Biochemist: What is the target, and which design do we start from? I have these sequences, and I number residues sequentially along each chain.
Target: MKQSEEQNILACEYHDYIEIICLYRYNVTITLTDNRLIQGQFHTTGFTTHQQHKYEVIKGFDDNQHPIEVKLTEIVKIDVNNQNAQFSSVRFDL
Starting design, an antibody Fv with VH and VL chains: VH: QVQLVESGGGVVQPGRSLRLSCAASGFTFSDYFMHWVRQAPGKGLEWVAVMAARSSVKDYVDSVKGRFTISRDNSKNTLYLQMNRLRAEDTAVYYCARLSFFSSVVSDTLEFGGLDVWGQGTTVTVSS VL: DIQMTQSPSSLSASVGDRVTITCRASQGISNDLGWYQQKPGKAPKRLIYAASNLESGVPSRFSGSGSGTEFTLTISSVQPEDFVTYYCLQGRSLPWTFGGGTKVEIK

Modelled complex:
């Protein structure tokens, strides 16, 4: 039986959730700040540069096997689709 | 130039504790997940534990859960393995290793790089 | 847990022989497989990553192939320094698991 709990963000552990989904390669749905949903599996973190600004990202594949990157600052929520995962959902501060 | 150096091994009696250290140099340690791998005398390689790069996220092989604790201090570029309640079957050479990934422009994929840098190992012997 | 069955556990070869070592995964691991060489008394050294990519500085006589559940390391013409032990590693799912190893011995 999976325990579902809303987690309070205590101004810490932001990278915990990011690194958990990468370590265990969970199947996730990420809700972005513009309300888009990204479904996929992420394997590592990294950086991308856009217009001379460096952004921390997670890197992986969407459900169509296309490589994707998601900027950490654009994440509102991560939902984990796997059973028996370390967490089922987390909402990031806006 | 990229280097990992383990220390802290020794000969101890069953039930005792040891702490292994792995000193990293030549790369940005805080960017990499780190692993411990061990090899019992005359045996193959066994994965032991992983520590995430910048968080407290970690995991272990079942045989060491509850007895071993992996940790790191990114300000000192050092990975640790605290080994409590040691058993004879924990006798091994312990290696620390760095996880790498590659983005392949040609294949348009994120590729598993595996353990690209290894230390030379430190020997732990648990015997009466 | 994913079991890696590596075969053969040992083999004998002469210098110049073609050597083939296989690993079979108990479930699909895509190309999340590496090949490692270990000389006696030394740490393992990465040869191949992502099933088929040759590490920089590794001689071109080494090659890797396969995906999914079956993977092969080939040494096209074995040299004296190649008579050592080889391991595969799956990195798809924790706990990570190595194959049992293959000792390549001089005939």
């Amino acid at each position: 039986m999976k325990q579902s709990e809303e987690q309070n963000i205590l101004a810490c552990e932001y990278h915990d959730y990011i690194e958990i989904i990468c370590l265990y390669r969970y199947n996730v749905t990420i809700t972005l700040t513009d309300n888009r949903l990204i479904q996929g599996q992420f394997h590592t973190t990294g950086f991308t540069t856009h217009q001379q600004h460096k952004y921390e990202v997670i890197k992986g594949f969407d459900d169509n096997q296309h490589p994707i990157e998601v900027k950490l600052t654009e994440i509102v929520k991560i939902d984990v689709n796997n059973q028996n995962a370390q967490f089922s959902s987390v909402r990031f501060d806006l | 130039q990229v280097q990992l150096v383990e220390s802290g091994g020794g000969v101890v009696q069953p039930g005792r504790s040891l702490r292994l250290s792995c000193a990293a140099s030549g790369f940005t340690f805080s960017d990499y997940f780190m692993h411990w791998v061990r090899q019992a005398p005359g045996k193959g390689l066994e994965w032991v534990a992983v520590m995430a790069a910048r968080s407290s996220v970690k995991d272990y092989v079942d045989s060491v859960k509850g007895r071993f604790t992996i940790s790191r201090d990114n300000s000192k570029n050092t990975l640790y393995l605290q080994m409590n309640r040691l058993r004879a079957e924990d006798t091994a050479v312990y290696y620390c290793a760095r996880l790498s990934f590659f983005s392949s422009v040609v294949s348009d994929t994120l590729e598993f790089g595996g353990l690209d840098v290894w230390g030379q190992g430190t020997t732990v012997t648990v015997s009466s | 847990d994913i079991q890696m069955t590596q075969s053969p556990s040992s083999l004998s070869a002469s210098v110049g022989d073609r050597v083939t070592i296989t690993c079979r995964a108990s479930q699909g691991i895509s190309n999340d497989l590496g090949w490692y060489q270990q000389k006696p008394g030394k740490a393992p050294k990465r040869l191949i990553y992502a099933a088929s990519n040759l590490e920089s500085g590794v001689p071109s006589r080494f090659s890797g192939s396969g995906s999914g559940t079956e993977f092969t390391l080939t040494i096209s013409s074995v040299q004296p320094e190649d008579f050592v032990t080889y391991y595969c590693l799956q990195g798809r799912s924790l706990p990570w698991t190595f194959g049992g190893g293959t000792k390549v011995e001089i005939k």

Structural biologist: The target is the Rho-binding antiterminator from Shewanella, or possibly one domain of it. Every structure and outcome we discuss is a model's prediction, not a laboratory measurement.

Biochemist: What does the site look like?

Structural biologist: It combines a helix, running roughly from target His15 to Tyr24, with neighbouring strands that include target His43, Thr44, Phe47, Glu56 and Lys59. Target Arg25 and Phe61 sit in loops. In the starting model, VH Phe33 and Val50 pack against target Leu23, and the backbones of VH Ala53 and Arg54 hydrogen-bond to target Glu19. Arg54 also forms a salt bridge with target Glu56. VH Asp59 hydrogen-bonds to target Tyr24, while VH Phe101 packs on target His43 and Thr44. From the light chain, VL Asp32 forms a salt bridge with target Arg25, and VL Leu94 packs on target Leu23 and Tyr24.

Biochemist: The first step is VH D108P, in CDR-H3. How would you classify its effect on interface affinity: enhancing, neutral or detrimental?

Structural biologist: Neutral, by prediction, so the starting design remains the current lead. Asp108 only grazes target Pro67, and Pro108 does the same. With so little contact at stake, a small effect is plausible.

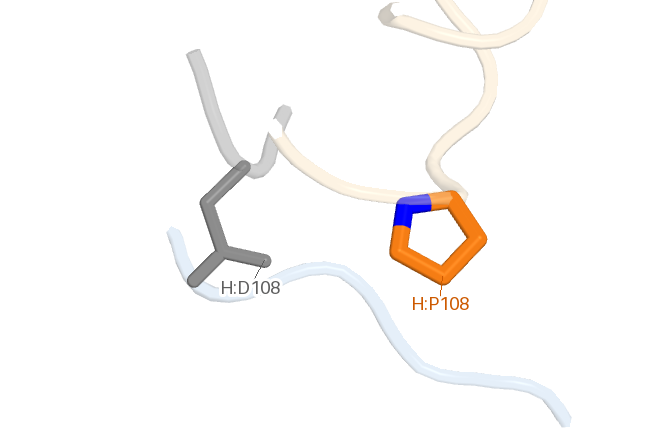
VH D108P, with the old side chain in gray and the new one in orange; target residues would be blue, but none is close enough to be drawn. The close-ups each come from a single predicted structure, whose polar contacts are dashed; only those that persist from model to model count as bonds in the text.

Biochemist: The next step is VH F33Y/VH A53P/VL L94Y. Would you expect it to loosen the binder's hold on the target?

Structural biologist: Yes, the predicted hold loosens, and the current lead stays. Before the change, VH Phe33 in CDR-H1 packs on target Glu19 and Leu23, the backbone of VH Ala53 in CDR-H2 hydrogen-bonds to Glu19, and VL Leu94 in CDR-L3 packs on Leu23 and Tyr24. The model cannot place the variant reliably, so its new contacts are unknown. Two tyrosines may bring unwelcome polarity to greasy contacts, but the three mutations cannot be separated.

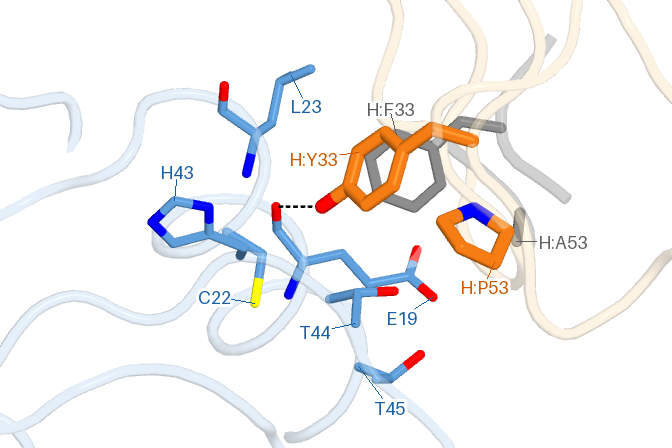
VH F33Y and A53P, with target Glu19, Cys22, Leu23, His43, Thr44 and Thr45.

Biochemist: Now take VH D59E/VH F101I/VL G91D. Summarise the binding consequence.

Structural biologist: Reduced binding, as modelled, so the lead is unchanged. VH Asp59 in CDR-H2 starts with a hydrogen bond to target Tyr24 and packs against it. VH Phe101 in CDR-H3 packs on target His43 and Thr44, and the backbone of VL Gly91 in CDR-L3 hydrogen-bonds to target Arg25. No trustworthy arrangement emerges for the replacements. Isoleucine does lack phenylalanine's aromatic ring, which may matter, but the blame cannot be divided among the three.

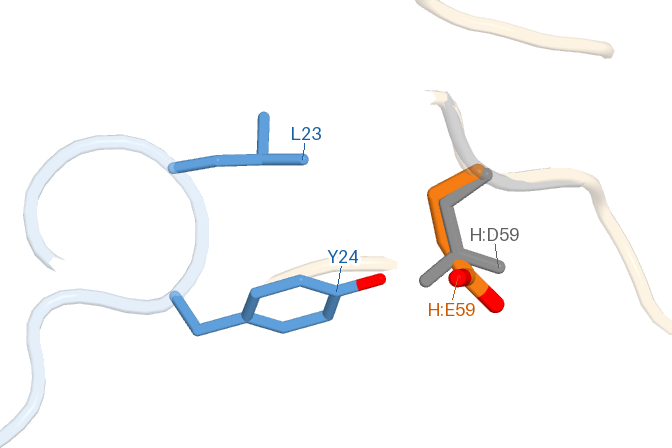
VH D59E laid onto the earlier design's pose, with target Leu23 and Tyr24.

Biochemist: The next step is VH F101Y alone. Is it enhancing, neutral or detrimental?

Structural biologist: Detrimental, according to the prediction, and it is not carried forward. As a single mutation, it ties the loss to this position. Phe101 packs on target His43 and Thr44, whereas the contacts of Tyr101 are not modelled with confidence. The likeliest reason is the added polar hydroxyl, since the ring itself is kept.

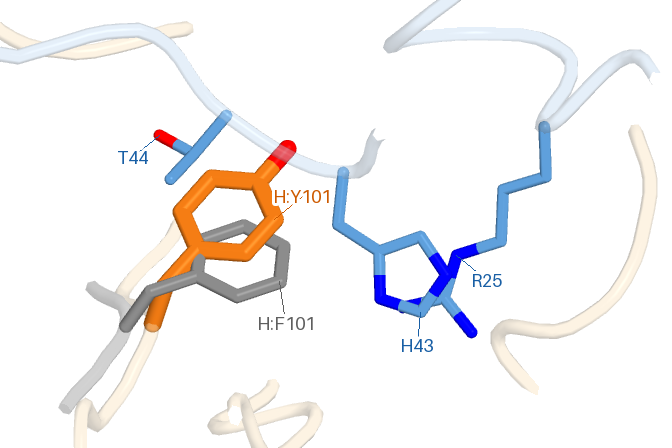
VH F101Y, with target Arg25, His43 and Thr44.

Biochemist: What about VH F33Y/VH R54V/VL G91E? Does it loosen the hold?

Structural biologist: Yes, the computed hold is weaker, and the current lead stands. VH Phe33 again gives up a side chain that packs on target Glu19 and Leu23. VH Arg54 in CDR-H2 has a backbone hydrogen bond to Glu19 and a salt bridge with target Glu56. VL Gly91 contributes its backbone hydrogen bond to target Arg25. The variant's own contacts are too uncertain to read. Valine has no charge to pair with Glu56, a plausible cost, though the other two mutations may share in the result.

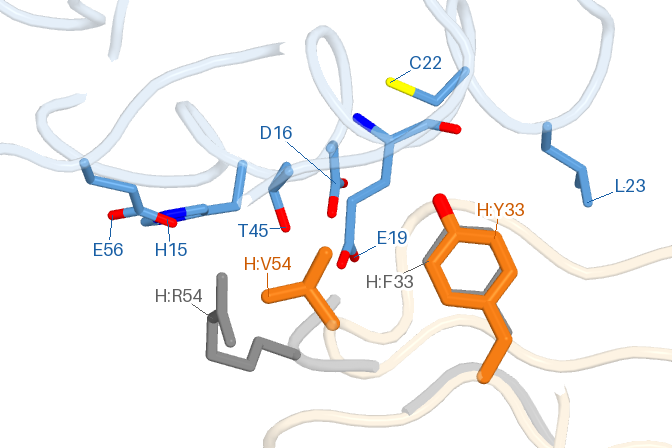
VH R54V and F33Y laid onto the earlier design's pose, with target His15, Asp16, Glu19, Cys22, Leu23, Thr45 and Glu56.

Biochemist: We return to CDR-H3 with VH D108V. What is the binding consequence?

Structural biologist: Reduced binding is predicted, and the lead is kept. Asp108 makes only a glancing contact with target Pro67, and Val108 has no reliable placement. The contacts do not explain the loss. Greasiness alone is a poor explanation, because proline at this position ranks level with aspartate.

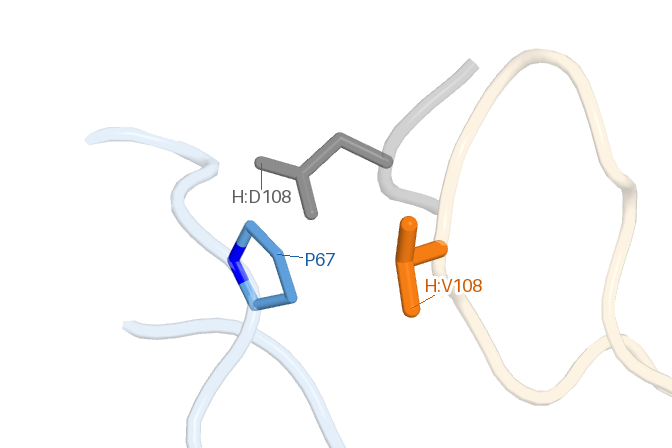
VH D108V laid onto the earlier design's pose, with target Pro67.

Biochemist: The next step is in CDR-L3: VL R92A/VL L94I. How do you classify it?

Structural biologist: Enhancing, by prediction, so both mutations enter the current lead. VL Arg92 sits near target Arg25, positive beside positive, and Ala92 merely brushes that residue. VL Leu94 packs on target Leu23 and Tyr24, while Ile94 keeps only Leu23. VH Asp59 and Thr109 also lose packing, on target Tyr24 and Phe61 respectively. Relief of the charge repulsion is a reasonable inference, but the pair was not split.

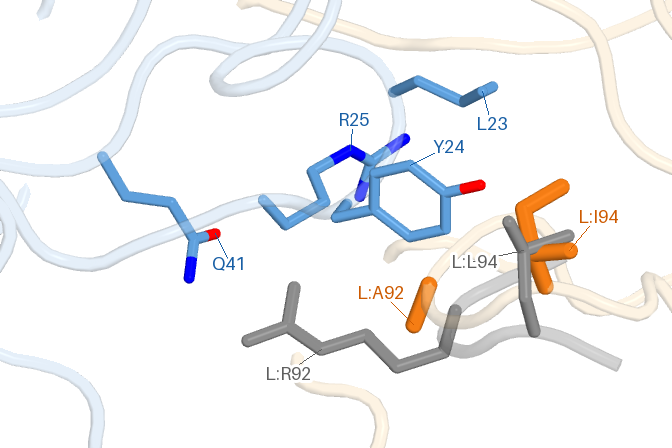
VL L94I and R92A, with target Leu23, Tyr24, Arg25 and Gln41.

Biochemist: On that new lead, consider VH D31E/VH D59S/VH V105T. Would it loosen the hold?

Structural biologist: Yes, the model expects a looser hold, and the lead does not change. VH Asp31 in CDR-H1 packs on target Phe47, VH Asp59 hydrogen-bonds to target Tyr24, and VH Val105 in CDR-H3 lies at the fringe near target Pro67. The variant's contacts cannot be read with confidence. Serine is shorter than aspartate and uncharged, so the Tyr24 contact may suffer, but no single mutation can be blamed.

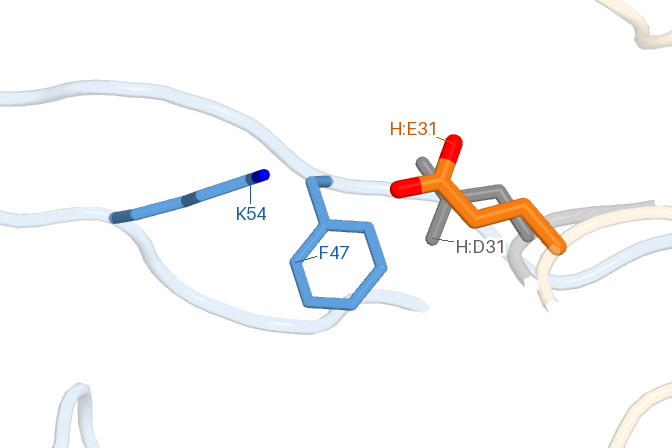
VH D31E, with target Phe47 and Lys54.

Biochemist: Now VH S104T/VH F112L/VL A92Q. Summarise its consequence.

Structural biologist: Enhanced binding, in the model's estimate, so all three are carried forward. In CDR-H3, residue 104 has no steady target contact as serine or as threonine. VH Phe112 has none either, but Leu112 packs on target His43, Lys59, Gly60 and Phe61. VL Gln92 lightly touches target Tyr24, Arg25 and Gln41, where Ala92 reaches only Arg25. VH Phe33 also gains packing on target Cys22. The new greasy contact from Leu112 may help, but the credit belongs to the group.

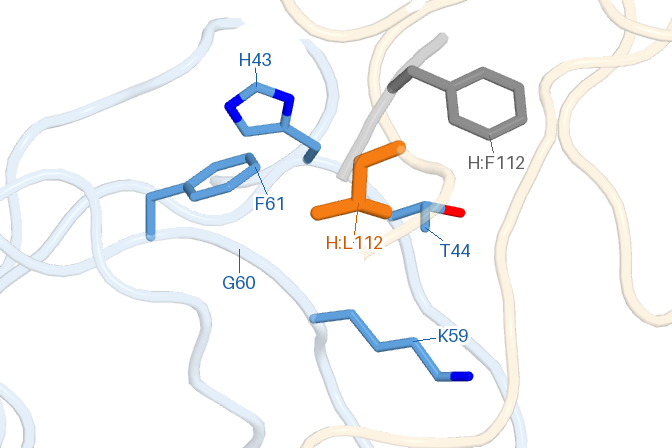
VH F112L, with target His43, Thr44, Lys59, Gly60 and Phe61.

Biochemist: Next comes VH D59N/VH D108F/VL G91S. Enhancing, neutral or detrimental?

Structural biologist: Detrimental, with a large predicted loss, so the current lead holds. VH Asp59 hydrogen-bonds to and packs on target Tyr24, VH Asp108 brushes target Pro67, and VL Gly91 uses its backbone to hydrogen-bond with target Arg25. None of the replacements has a dependable position. Asn59 removes a negative charge, and Phe108 adds a large greasy ring at the edge; either could hurt, and the contacts cannot decide between them.

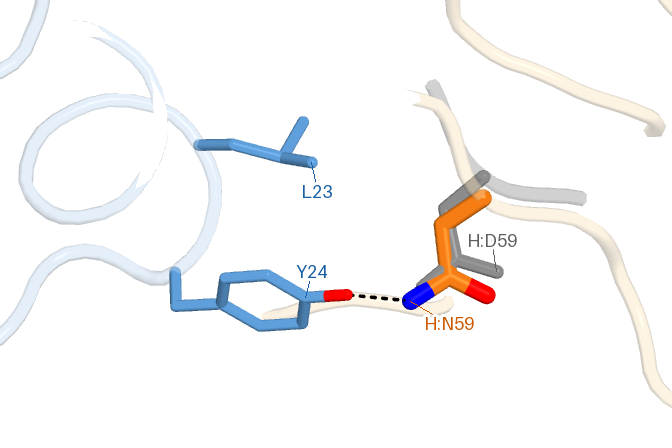
VH D59N, with target Leu23 and Tyr24.

Biochemist: VH S100P is a single mutation in CDR-H3. Does it loosen the hold?

Structural biologist: No, the predicted hold tightens, and Pro100 joins the lead. Ser100 has no steady target contact, and Pro100 only skims target Thr44. The pose shifts: VH Phe102 now packs on target Gly46, and VH Glu111 on target His43 and Thr44. In exchange, VH Phe33 loses Cys22, and VH Val57 loses its packing on Glu19 and Leu23. Since proline restricts a backbone, the benefit may come through the loop's shape rather than direct contact.

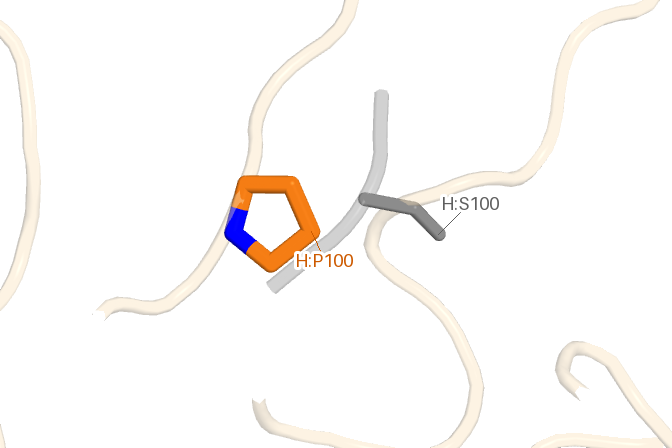
VH S100P; no target residue is close enough to be drawn.

Biochemist: What follows from VH D31M/VH D59V?

Structural biologist: Reduced binding, as computed, so the lead remains. Met31 packs on target Phe47, which Asp31 barely reaches in this lead. Val59 still packs on target Tyr24 but loses Asp59's hydrogen bond. VH Phe102 also gives up its contact with target Gly46. The missing hydrogen bond is a likely contributor, since greasy packing cannot replace it, though the two mutations remain untested apart.

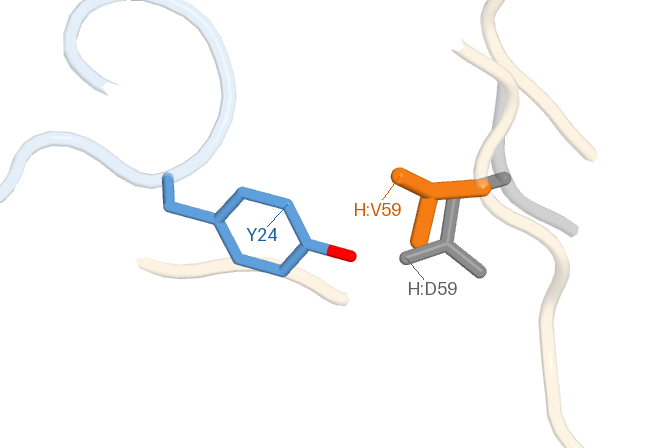
VH D59V, with target Tyr24.

Biochemist: Then VH D59E/VH F102W/VL D32P. How is it classified?

Structural biologist: Detrimental, and by a wide margin in the prediction; the current lead stays. Glu59 keeps both the hydrogen bond and the packing on target Tyr24. Trp102 moves from target Gly46 to Lys59. VL Asp32 in CDR-L1 loses its salt bridge with target Arg25, because Pro32 makes no steady contact. The pose shifts, and VH Glu111 drops target His43 and Thr44. Losing a charge pair is a credible cause, but F102W is in the mix too.

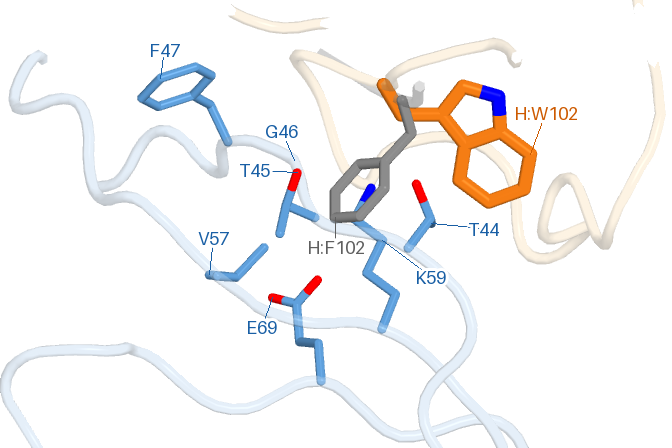
VH F102W, with target Thr44, Thr45, Gly46, Phe47, Val57, Lys59 and Glu69.

Biochemist: Consider VH S56R/VH D108N/VH L112P. Does the hold loosen?

Structural biologist: Yes, it is predicted to loosen, and the lead is retained. In CDR-H2, residue 56 barely meets target Asp16 as either serine or arginine. Asp108 now has a backbone hydrogen bond to target Lys59, which Asn108 lacks. Leu112 packs on target His43, while Pro112 turns to Phe61. VH Phe33 and Val57 regain packing on Cys22 and Glu19, and the backbone of VH Phe102 bonds to Lys59, but Phe102 loses Gly46 and VH Glu111 loses Thr44. With gains and losses mixed, the contacts do not single out a cause.

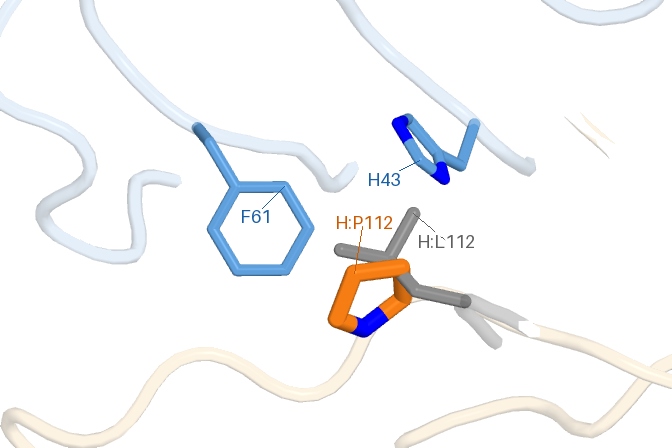
VH L112P, with the old binder laid onto the new pose and target His43 and Phe61 shown.

Biochemist: Next, VH L99T/VL S30I/VL I94L. Summarise the consequence.

Structural biologist: Enhanced binding is predicted, and all three enter the lead. VH residue 99 has no steady target contact before or after. VL Ile30 in CDR-L1 packs on target Phe61, which Ser30 does not reach, and VL Leu94 recovers Tyr24 alongside Leu23. The pose shifts as well: VH Phe101 gains target Ile18 and Glu19 but loses Gly46, while VH Arg54 exchanges its Glu56 salt bridge for a hydrogen bond to target His15. More greasy contact probably helps, though the three mutations share the credit.

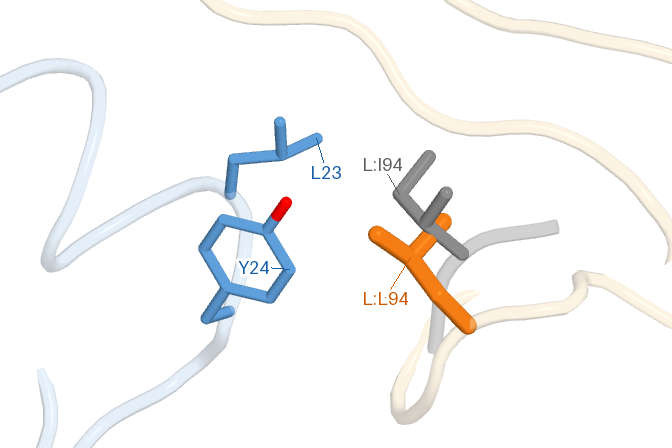
VL I94L, with target Leu23 and Tyr24.

Biochemist: And VH F101V/VH V106R/VL I30S?

Structural biologist: Detrimental, with another large predicted loss, so the current lead is untouched. Phe101 now packs on target Ile18, Glu19, Cys22, Thr44 and Thr45, with backbone hydrogen bonds to the two threonines; Val101 barely touches Thr45. VH Val106 packs on target Phe47, Thr48 and Lys54, but Arg106 has no steady contact. VL Ser30 gives up Phe61. The pose shifts too. Lost greasy surface is the simplest inference, shared among all three positions.

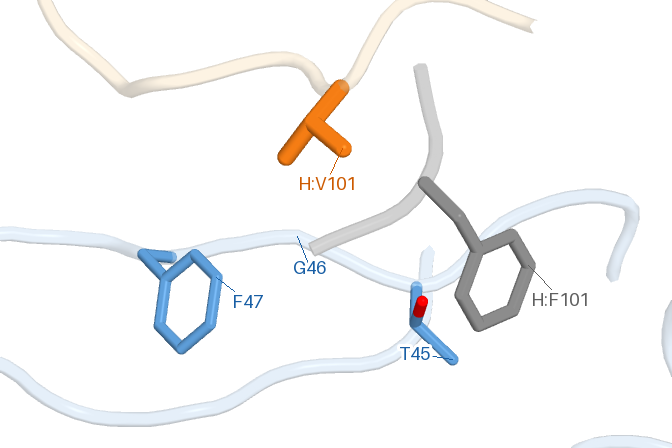
VH F101V, with the old binder laid onto the new pose and target Thr45, Gly46 and Phe47 shown.

Biochemist: VL G91R stands alone. Would it loosen the hold?

Structural biologist: No, the predicted hold is unchanged, and the lead keeps Gly91. Arg91 retains the backbone hydrogen bond to target Arg25, although it places like charges close together, and VH Ala52 loses its packing on Glu19. The surviving backbone bond may offset the repulsion.

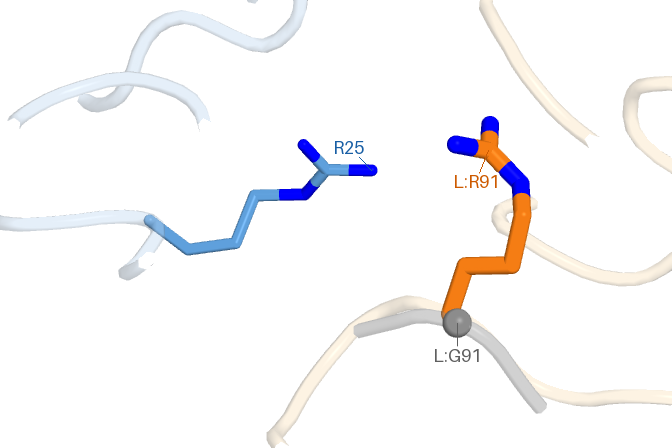
VL G91R, with target Arg25.

Biochemist: Which design finishes best?

Structural biologist: The current lead, which is predicted to be far better than the start. It carries VH L99T/S100P/S104T/F112L and VL S30I/R92Q, with VL Leu94 back to its original identity.
Final design: VH: QVQLVESGGGVVQPGRSLRLSCAASGFTFSDYFMHWVRQAPGKGLEWVAVMAARSSVKDYVDSVKGRFTISRDNSKNTLYLQMNRLRAEDTAVYYCARTPFFSTVVSDTLELGGLDVWGQGTTVTVSS VL: DIQMTQSPSSLSASVGDRVTITCRASQGIINDLGWYQQKPGKAPKRLIYAASNLESGVPSRFSGSGSGTEFTLTISSVQPEDFVTYYCLQGQSLPWTFGGGTKVEIK

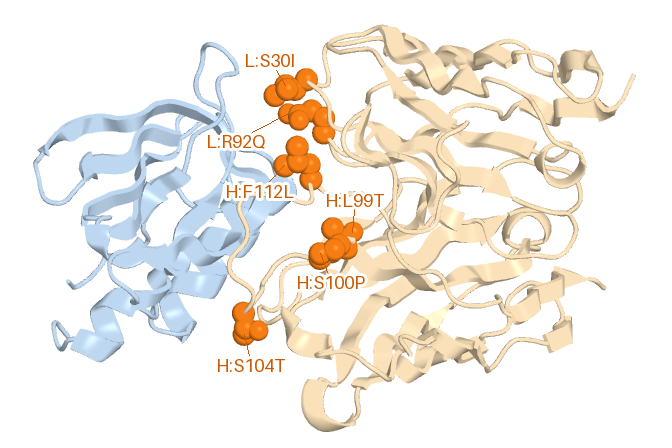
The whole final complex, with the target in pale blue, the binder in pale orange, and side chains that differ from the start as orange spheres.

Biochemist: So what does this target want from a binder?

Structural biologist: The predictions favour a greasy centre with polar contacts around it. VH Phe101 is the clearest case: tyrosine alone is worse, and isoleucine and valine both appear in losing groups. Keep it an unmodified phenylalanine. VH Phe33 also looks worth keeping against target Glu19 and Leu23, though tyrosine there was only tried in company. VL 94 suits leucine or isoleucine; tyrosine appears only in a losing group.

Biochemist: And the polar positions?

Structural biologist: Keep VH Asp59 facing target Tyr24. Glutamate, serine, asparagine and valine all sit in losing groups, though none was tested alone. Keep VL Asp32 as an acid for target Arg25, and avoid a positive charge at VL 92, where neutral glutamine sits in the final design. At VL 91, the backbone contact matters more clearly than the side chain: arginine is tolerated, while the acids and serine appear only in losing groups.

Biochemist: What about the rest of CDR-H3?

Structural biologist: Proline at VH 100 is favoured on its own evidence. Leucine at VH 112 and a small greasy residue at VH 106 look suitable, as does isoleucine at VL 30 against target Phe61, but those lessons come from grouped mutations. Treat VH 108 cautiously: proline is neutral and valine is worse, for reasons the contacts do not reveal. Above all, avoid trading the central greasy contacts for polarity or charge.